The target is the ribosomal silencing factor RsfS from Ignavibacteria: MDSKLFAEKIANLVFNKKGYDVKIIDLKNLASFADYFVICSADSDTQVKAIADEIDDKLRDEGIKCWHKEGYTALQWVLLDYVDVVVHVFRKEAREFYNLEKLWGDAPGWVVEDPALKKAEPQKEVKIKETSSTKTRTTTRRKSSKS

The starting design is a 67-residue minibinder: MSYAKYYIKIIYRLLKKQAKKLPKAMIDELDEIYDIVNDDDIDDDDIEKLFKEMKDLLKDVRAYLKQ

Folding the sequences together gives this model.
């Protein structure tokens, strides 16, 4: 199965358990640990587990085994590693704290919409504006050398 | 604290996926951070230092793999 289609398949499984803010990060043109990350949010520990289990169970029914799982003890951040695709299921607060997306901010990424909502979504082109993406020369440069 | 320790454990697993492509020095540093963070006697100040070290190592690994 193509890894992009696989990532999108996983992203859509998230919606079965009401996961939200589903993003795919394309890592294929970077030296990276997978072809794609799938990242999503949940509002409770129980929901984190429900999403992770839905993904695991549905893929296992298709003969697709998860290579590695991490995070089921705390249910703040569950990792499901499918080799070419790595899934990150976060409690909302944990996602904000870890800010994993910033570490791969140089990679292309997109939001996956719930299919039940897509028929009503306006297809507006995203304008390139100087709002939040404008960089000023006055920003403090943080240069940290490793010691 | 659980957030910093949990980050270290997750990033360890991600970086180990690339162990065959990384220089031994990076693998040794990764394994050392993981071993120390799993010490039952580690305190929160040491965990915070390891958290910063793991963030730095992740950046170094990403830079190395881009070459």

The site on RsfS spans a strand surface bearing Trp77, Leu79 and Val86, helical residues including Phe97, Tyr98, Leu103 and Trp104, and a loop carrying Phe33. The target's acidic Glu70, Asp81 and Asp106 lie alongside. The binder meets this surface with its first and third helices, and every swap below is in the binder. All structures and binding outcomes here are computed, not measured.

## Step 1: Positions 3 and 17

Problem: What happens when the starting design receives Tyr3→Met and Lys17→Arg?

Solution: Computed binding stays about level, so the start remains the running best. Met3 keeps the backbone hydrogen bond to target Tyr98 while trading Phe97 for Ala94. Arg17, positive like lysine, preserves the salt bridge to target Asp81.

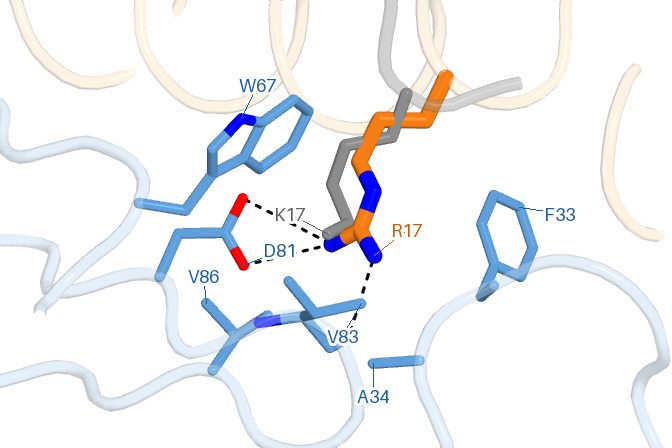
Lys17→Arg near target Phe33, Trp67, Asp81 and Val83, with the old side chain gray, the new one orange and target residues blue. These views use one predicted model apiece and draw its polar contacts as dashes; the text goes by what most predictions agree on, which may be fewer bonds.

## Step 2: Position 7

Problem: How does Tyr7→Met fare on its own?

Solution: It is predicted to impair binding. Tyr7 packs against target Trp77 and Tyr98, whereas the variant has no reliable placement. A flexible chain may fit these aromatic neighbors less well than a flat ring.

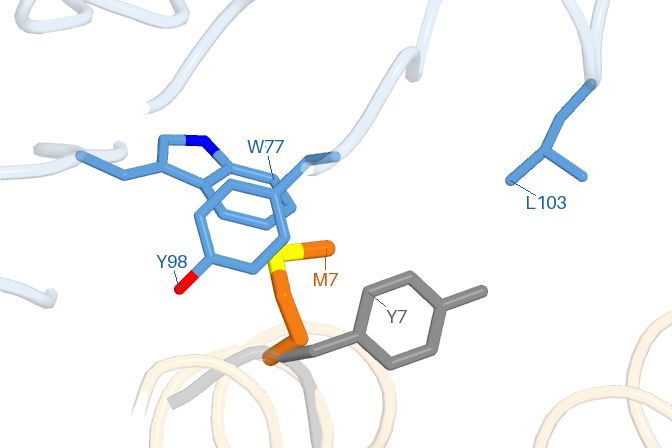
Tyr7→Met, overlaid on the earlier pose, with target Trp77, Tyr98 and Leu103.

## Step 3: Positions 6, 9 and 65

Problem: What comes of combining Tyr6→Phe, Lys9→His and Leu65→Met?

Solution: Predicted affinity falls, and the binder's position becomes uncertain. In the running best, Tyr6 hydrogen-bonds to the target backbone at Gly71 and Trp77, Lys9 only grazes target Glu70, and Leu65 rests on target Ala31. Losing the tyrosine hydroxyl could matter, but no swap is isolated.

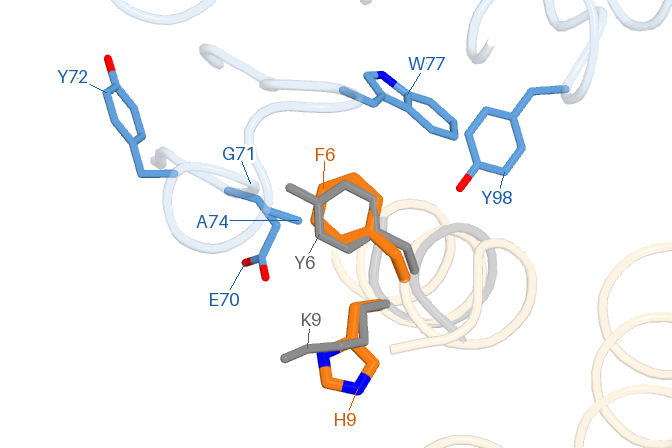
Tyr6→Phe and Lys9→His, overlaid on the earlier pose, near target Glu70, Gly71 and Trp77.

## Step 4: Positions 6, 17 and 60

Problem: What do Tyr6→Ile, Lys17→Leu and Asp60→Tyr do together?

Solution: The variant is expected to be a weaker binder, with no dependable pose. Binder Asp60 has no lasting contact to lose, but Ile6 lacks tyrosine's hydroxyl and Leu17 cannot form a salt bridge with target Asp81. Their effects cannot be separated here.

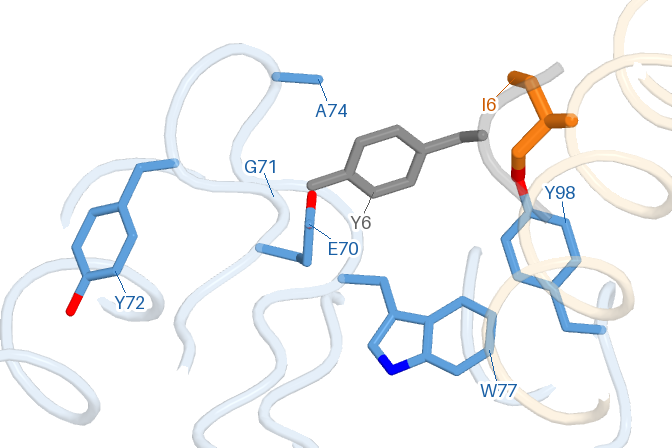
Tyr6→Ile with target Gly71, Ala74, Trp77 and Tyr98.

## Step 5: Positions 7 and 10

Problem: Where does Tyr7→Phe with Ile10→Asn take the design?

Solution: Computed binding goes up, and this becomes the running best. Phe7 retains target Trp77 and Tyr98 and also reaches Leu103. Asn10 keeps isoleucine's packing on target Glu70, Trp77 and Leu79, and its amide adds a hydrogen bond to the Trp77 backbone. Either swap, or both, could be responsible.

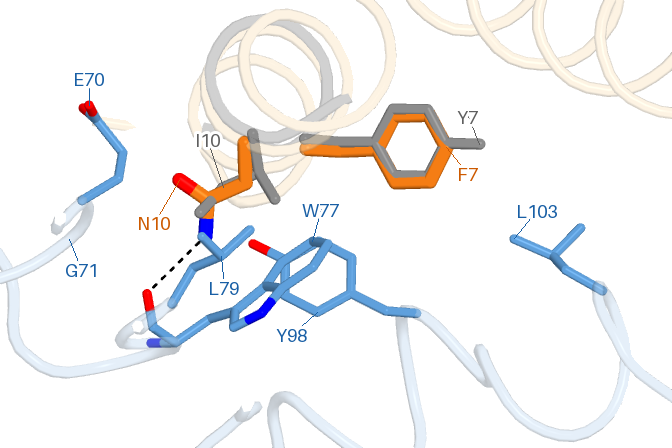
Tyr7→Phe and Ile10→Asn with target Glu70, Trp77, Leu79, Tyr98 and Leu103.

## Step 6: Position 3

Problem: What does Tyr3→Met do alone?

Solution: Predicted affinity hardly moves, and the swap is not kept. Met3 loses target Gln76 but still covers Ala94, Phe97 and Tyr98. The hydrogen bond to Tyr98 survives because it uses the binder's backbone, which may help explain the tolerance.

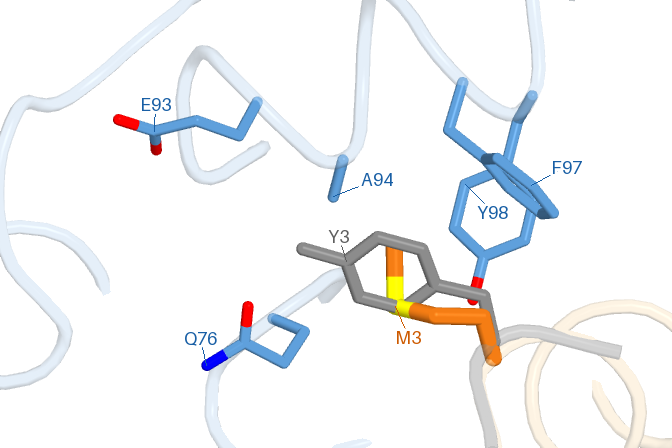
Tyr3→Met with target Gln76, Ala94, Phe97 and Tyr98.

## Step 7: Positions 6 and 10

Problem: How does the running best respond to Tyr6→Asn and Asn10→Leu?

Solution: It is predicted to bind worse. Leu10 packs as asparagine does but cannot hydrogen-bond to the target's Trp77 backbone. Asn6 makes such a bond instead, yet gives up tyrosine's packing on target Ala74 and Gln76. Apparently the relocated bond does not cover the losses.

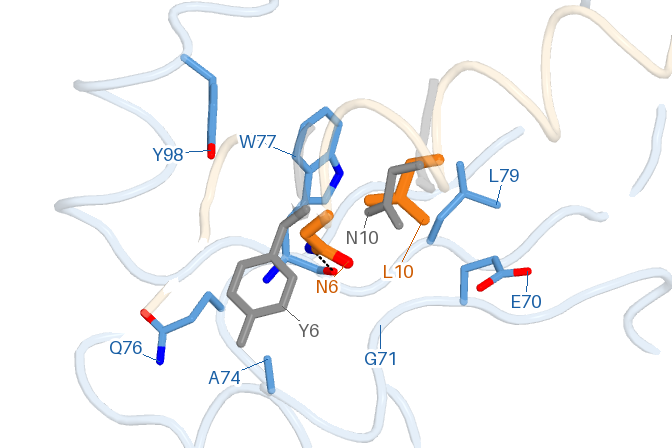
Tyr6→Asn and Asn10→Leu with target Ala74, Gln76, Trp77 and Leu79.

## Step 8: Position 10

Problem: What is the effect of Asn10→Phe?

Solution: Computed binding goes down, and no convincing complex emerges. Phenylalanine cannot replace asparagine's hydrogen bond to target Trp77, and its ring may be too bulky beside Glu70 and Leu79.

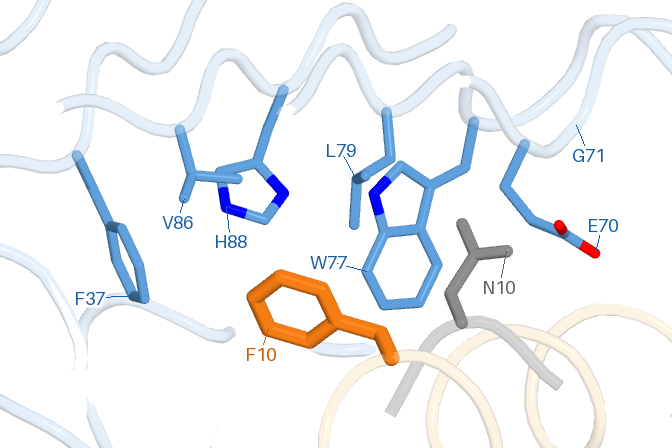
Asn10→Phe with target Glu70, Trp77 and Leu79.

## Step 9: Positions 7 and 18

Problem: What follows from Phe7→Gln with Gln18→Trp?

Solution: Predicted affinity falls sharply, leaving the pose unresolved. Gln7 puts a polar amide where a ring packs against target Trp77, Tyr98 and Leu103. Trp18 adds bulk where glutamine meets target Phe33. Both are plausible causes.

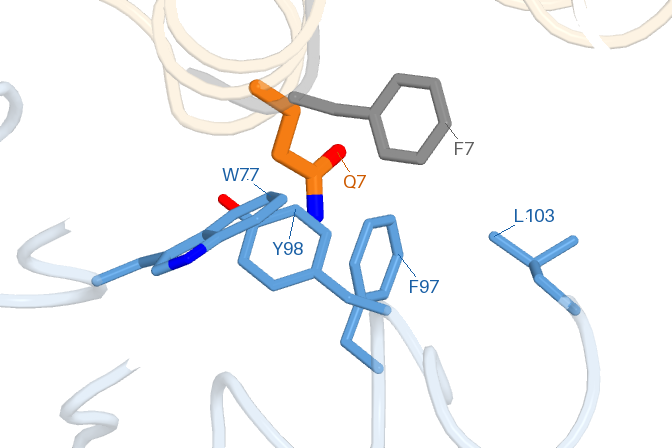
Phe7→Gln, overlaid on the earlier pose, with target Trp77, Tyr98 and Leu103.

## Step 10: Position 6

Problem: What does Tyr6→Ile do by itself on the current design?

Solution: It is predicted to improve binding greatly and joins the running best. Tyr6 by now only packs on target Ala74 and Gln76. Ile6 keeps those contacts and adds Trp77 and Tyr98, while binder Tyr3 gains a hydrogen bond to the target's Ala94 backbone. The compact, branched side chain seems to fit more snugly. Step 4 included this swap too, but with other companions and before Phe7 and Asn10 arrived.

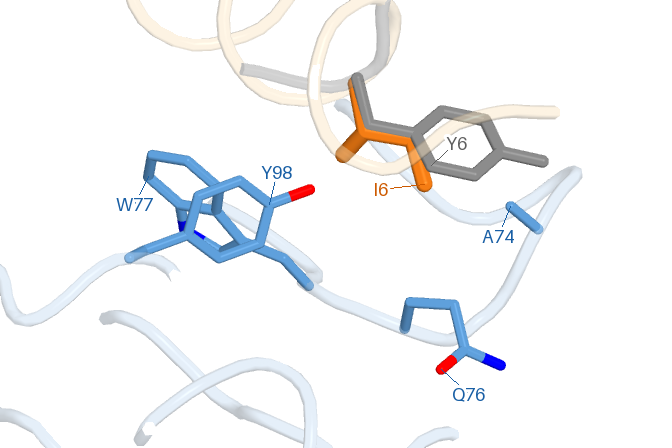
Tyr6→Ile with target Ala74, Gln76, Trp77 and Tyr98.

## Step 11: Positions 10, 17 and 51

Problem: How do Asn10→Gln, Lys17→Arg and Phe51→His play out?

Solution: The result is expected to be a much weaker binder. Gln10 and Arg17 retain their predecessors' polar bonds, and His51 still touches target Phe97. Elsewhere, binder Leu58 and Val61 leave target Phe33, and Tyr3 loses its bond to target Ala94. These shifts do not readily explain so large a drop.

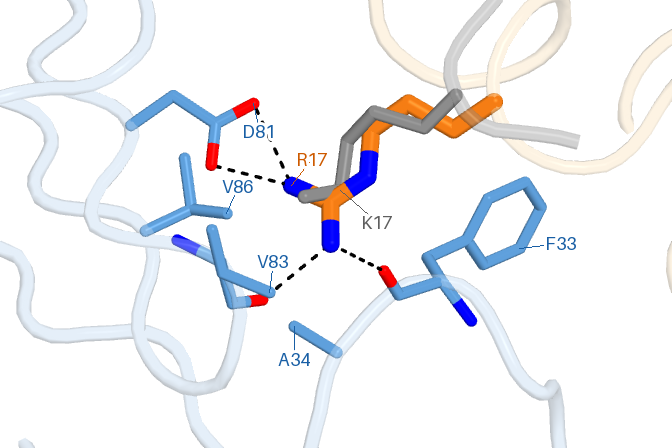
Lys17→Arg with target Phe33, Asp81 and Val83.

## Step 12: Positions 17 and 62

Problem: What happens when Lys17→Arg is paired with Arg62→Leu?

Solution: Computed binding goes down steeply. Arg17 keeps the salt bridge to target Asp81. Leu62 still packs on target Phe33 and Trp104, but loses the salt bridge to Asp106 and the hydrogen bond to the Leu103 backbone. Those losses are a likely cause, though Arg17 may contribute.

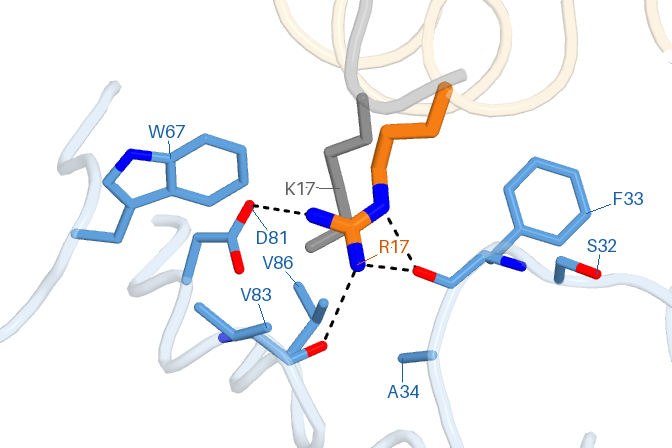
Lys17→Arg with target Ser32, Phe33, Asp81 and Val83.

## Step 13: Position 11

Problem: What difference does Ile11→Gly make?

Solution: The design is predicted to bind far worse. Ile11 leans on target Trp77, while glycine has no side chain to offer. Binder Leu14 also loses target Val86, and binder Arg62 loses Phe33. Glycine probably leaves a gap and may loosen the helix.

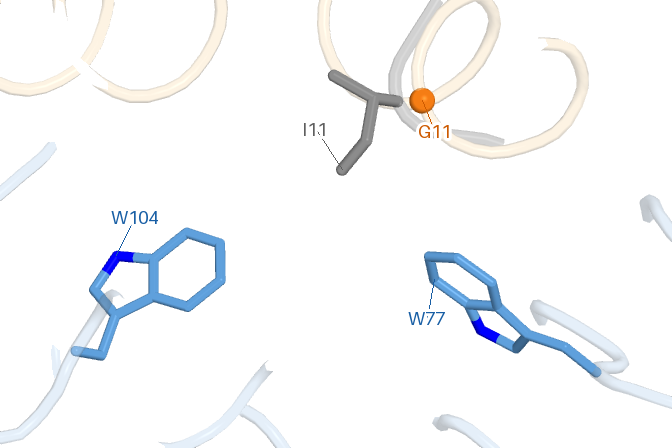
Ile11→Gly with target Trp77 and Trp104.

## Step 14: Positions 13 and 40

Problem: What do Arg13→Tyr and Asp40→Pro bring?

Solution: Computed binding is essentially unchanged, so neither is kept. Tyr13 gives up arginine's salt bridge to target Glu70 for packing on His68, Leu79 and Asp81, plus a hydrogen bond to Asp81. This looks like an even trade. Binder position 40, in a loop, has no steady contact either way.

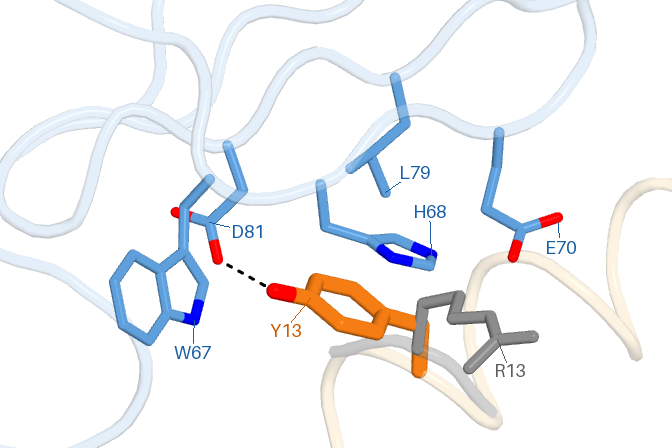
Arg13→Tyr with target His68, Glu70, Leu79 and Asp81.

## Step 15: Positions 10, 17 and 58

Problem: How does the set Asn10→Trp, Lys17→Leu and Leu58→Ile perform?

Solution: Predicted affinity drops heavily, and the binder finds no trustworthy placement. The swaps remove the amide that bonds to target Trp77 and the charge that pairs with Asp81, and reshape a side chain lying on Phe33 and Trp104. Any of these could contribute.

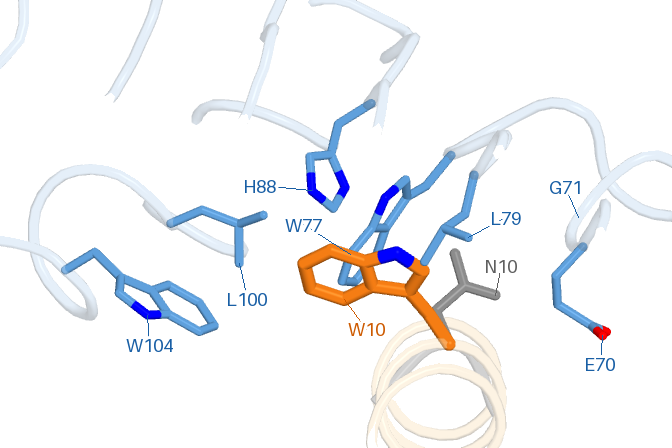
Asn10→Trp, overlaid on the earlier pose, with target Glu70, Trp77 and Leu79.

## Step 16: Position 7

Problem: What does Phe7→Thr do?

Solution: It is predicted to impair binding severely, with no credible pose. Small, polar threonine probably cannot fill the ring's place against target Trp77 and Tyr98. Together with the methionine and glutamine variants, this suggests an aromatic preference.

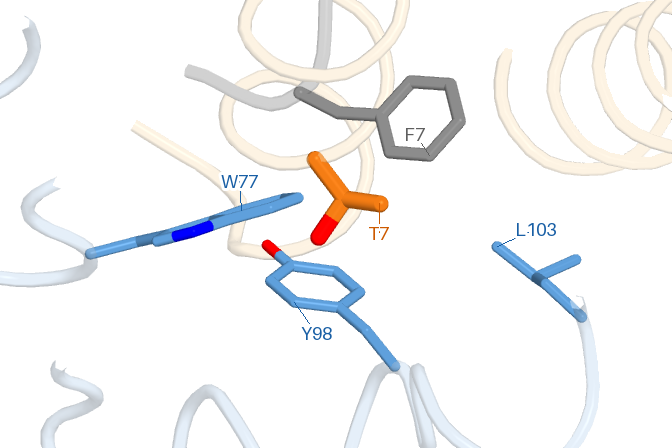
Phe7→Thr with target Trp77, Tyr98 and Leu103.

## Step 17: Positions 4, 13 and 66

Problem: What results from Ala4→Tyr, Arg13→Tyr and Lys66→Ala?

Solution: The variant is expected to be a stronger binder and becomes the running best. Ala4 only brushes target Tyr98, whereas Tyr4 packs against Phe97. Tyr13 repeats its exchange from step 14, and Ala66 gives up lysine's contact with target Leu30 and salt bridge to Asp106. The new aromatic contact at position 4 is a plausible source of the gain, but it is never tested alone.

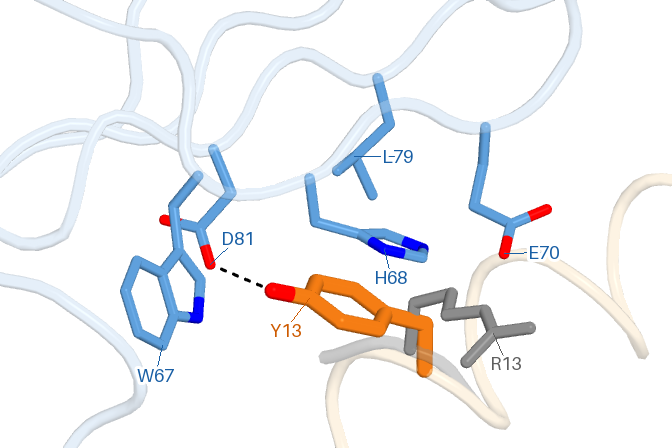
Arg13→Tyr with target Trp67, His68, Glu70, Leu79 and Asp81.

## Step 18: Position 62

Problem: What does Arg62→Asp do to the running best?

Solution: Computed binding goes down. Asp62 touches target Phe33 and hydrogen-bonds to Trp104, but loses arginine's packing on Trp104 and its bonds to Leu103 and Asp106. As with leucine, the missing positive charge probably matters, and aspartate may also repel Asp106.

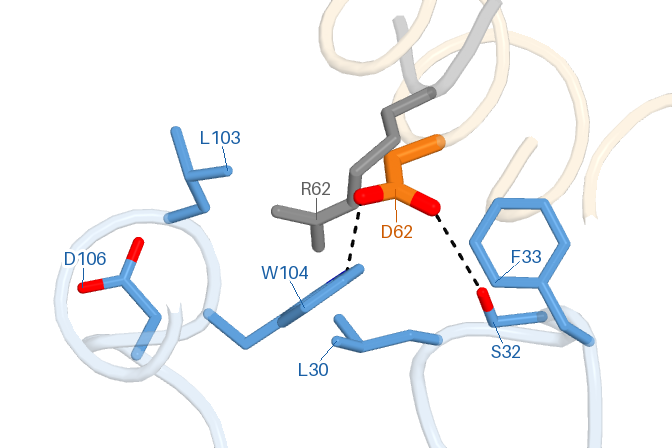
Arg62→Asp with target Phe33, Leu103, Trp104 and Asp106.

## What RsfS wants from a binder

The best design overall comes from step 17: MSYYKIFIKNIYYLLKKQAKKLPKAMIDELDEIYDIVNDDDIDDDDIEKLFKEMKDLLKDVRAYLAQ

It carries Ala4→Tyr, Tyr6→Ile, Tyr7→Phe, Ile10→Asn, Arg13→Tyr and Lys66→Ala. It is predicted to bind far better than the start, with a confidently modelled interface.

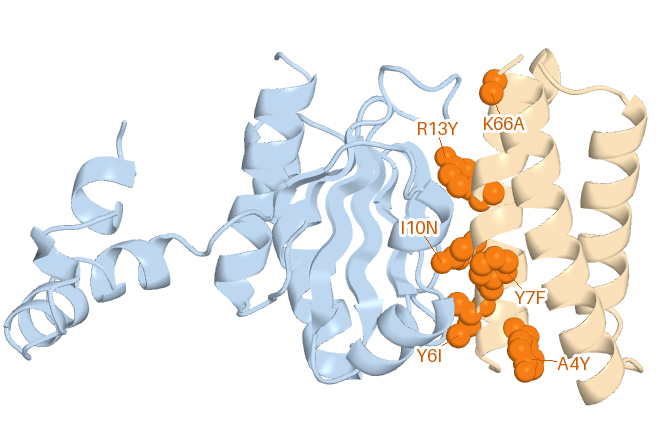
The final complex, with the target pale blue, the binder pale orange and side chains that differ from the start as orange spheres.

The predictions favor a first helix that packs closely around target Trp77 and Tyr98, using a branched isoleucine at binder position 6, an aromatic ring at 7 and a hydrophobic side chain at 11. At 10 they favor asparagine, small and able to bond to the target backbone. Position 3 accepts tyrosine or methionine, position 13 appears to take arginine or tyrosine, and a ring at 4 may help by reaching target Phe97. Binder Leu14, Leu15, Gln18, Phe51 and Leu58 supply further packing, though none is tested alone.

Toward the edges, the predictions favor arginine at 62, facing target Asp106, and, less certainly, lysine at 17, facing Asp81. They argue against nonaromatic residues at 7, bulky rings at 10, glycine at 11 and giving up the positive charge at 17 or 62.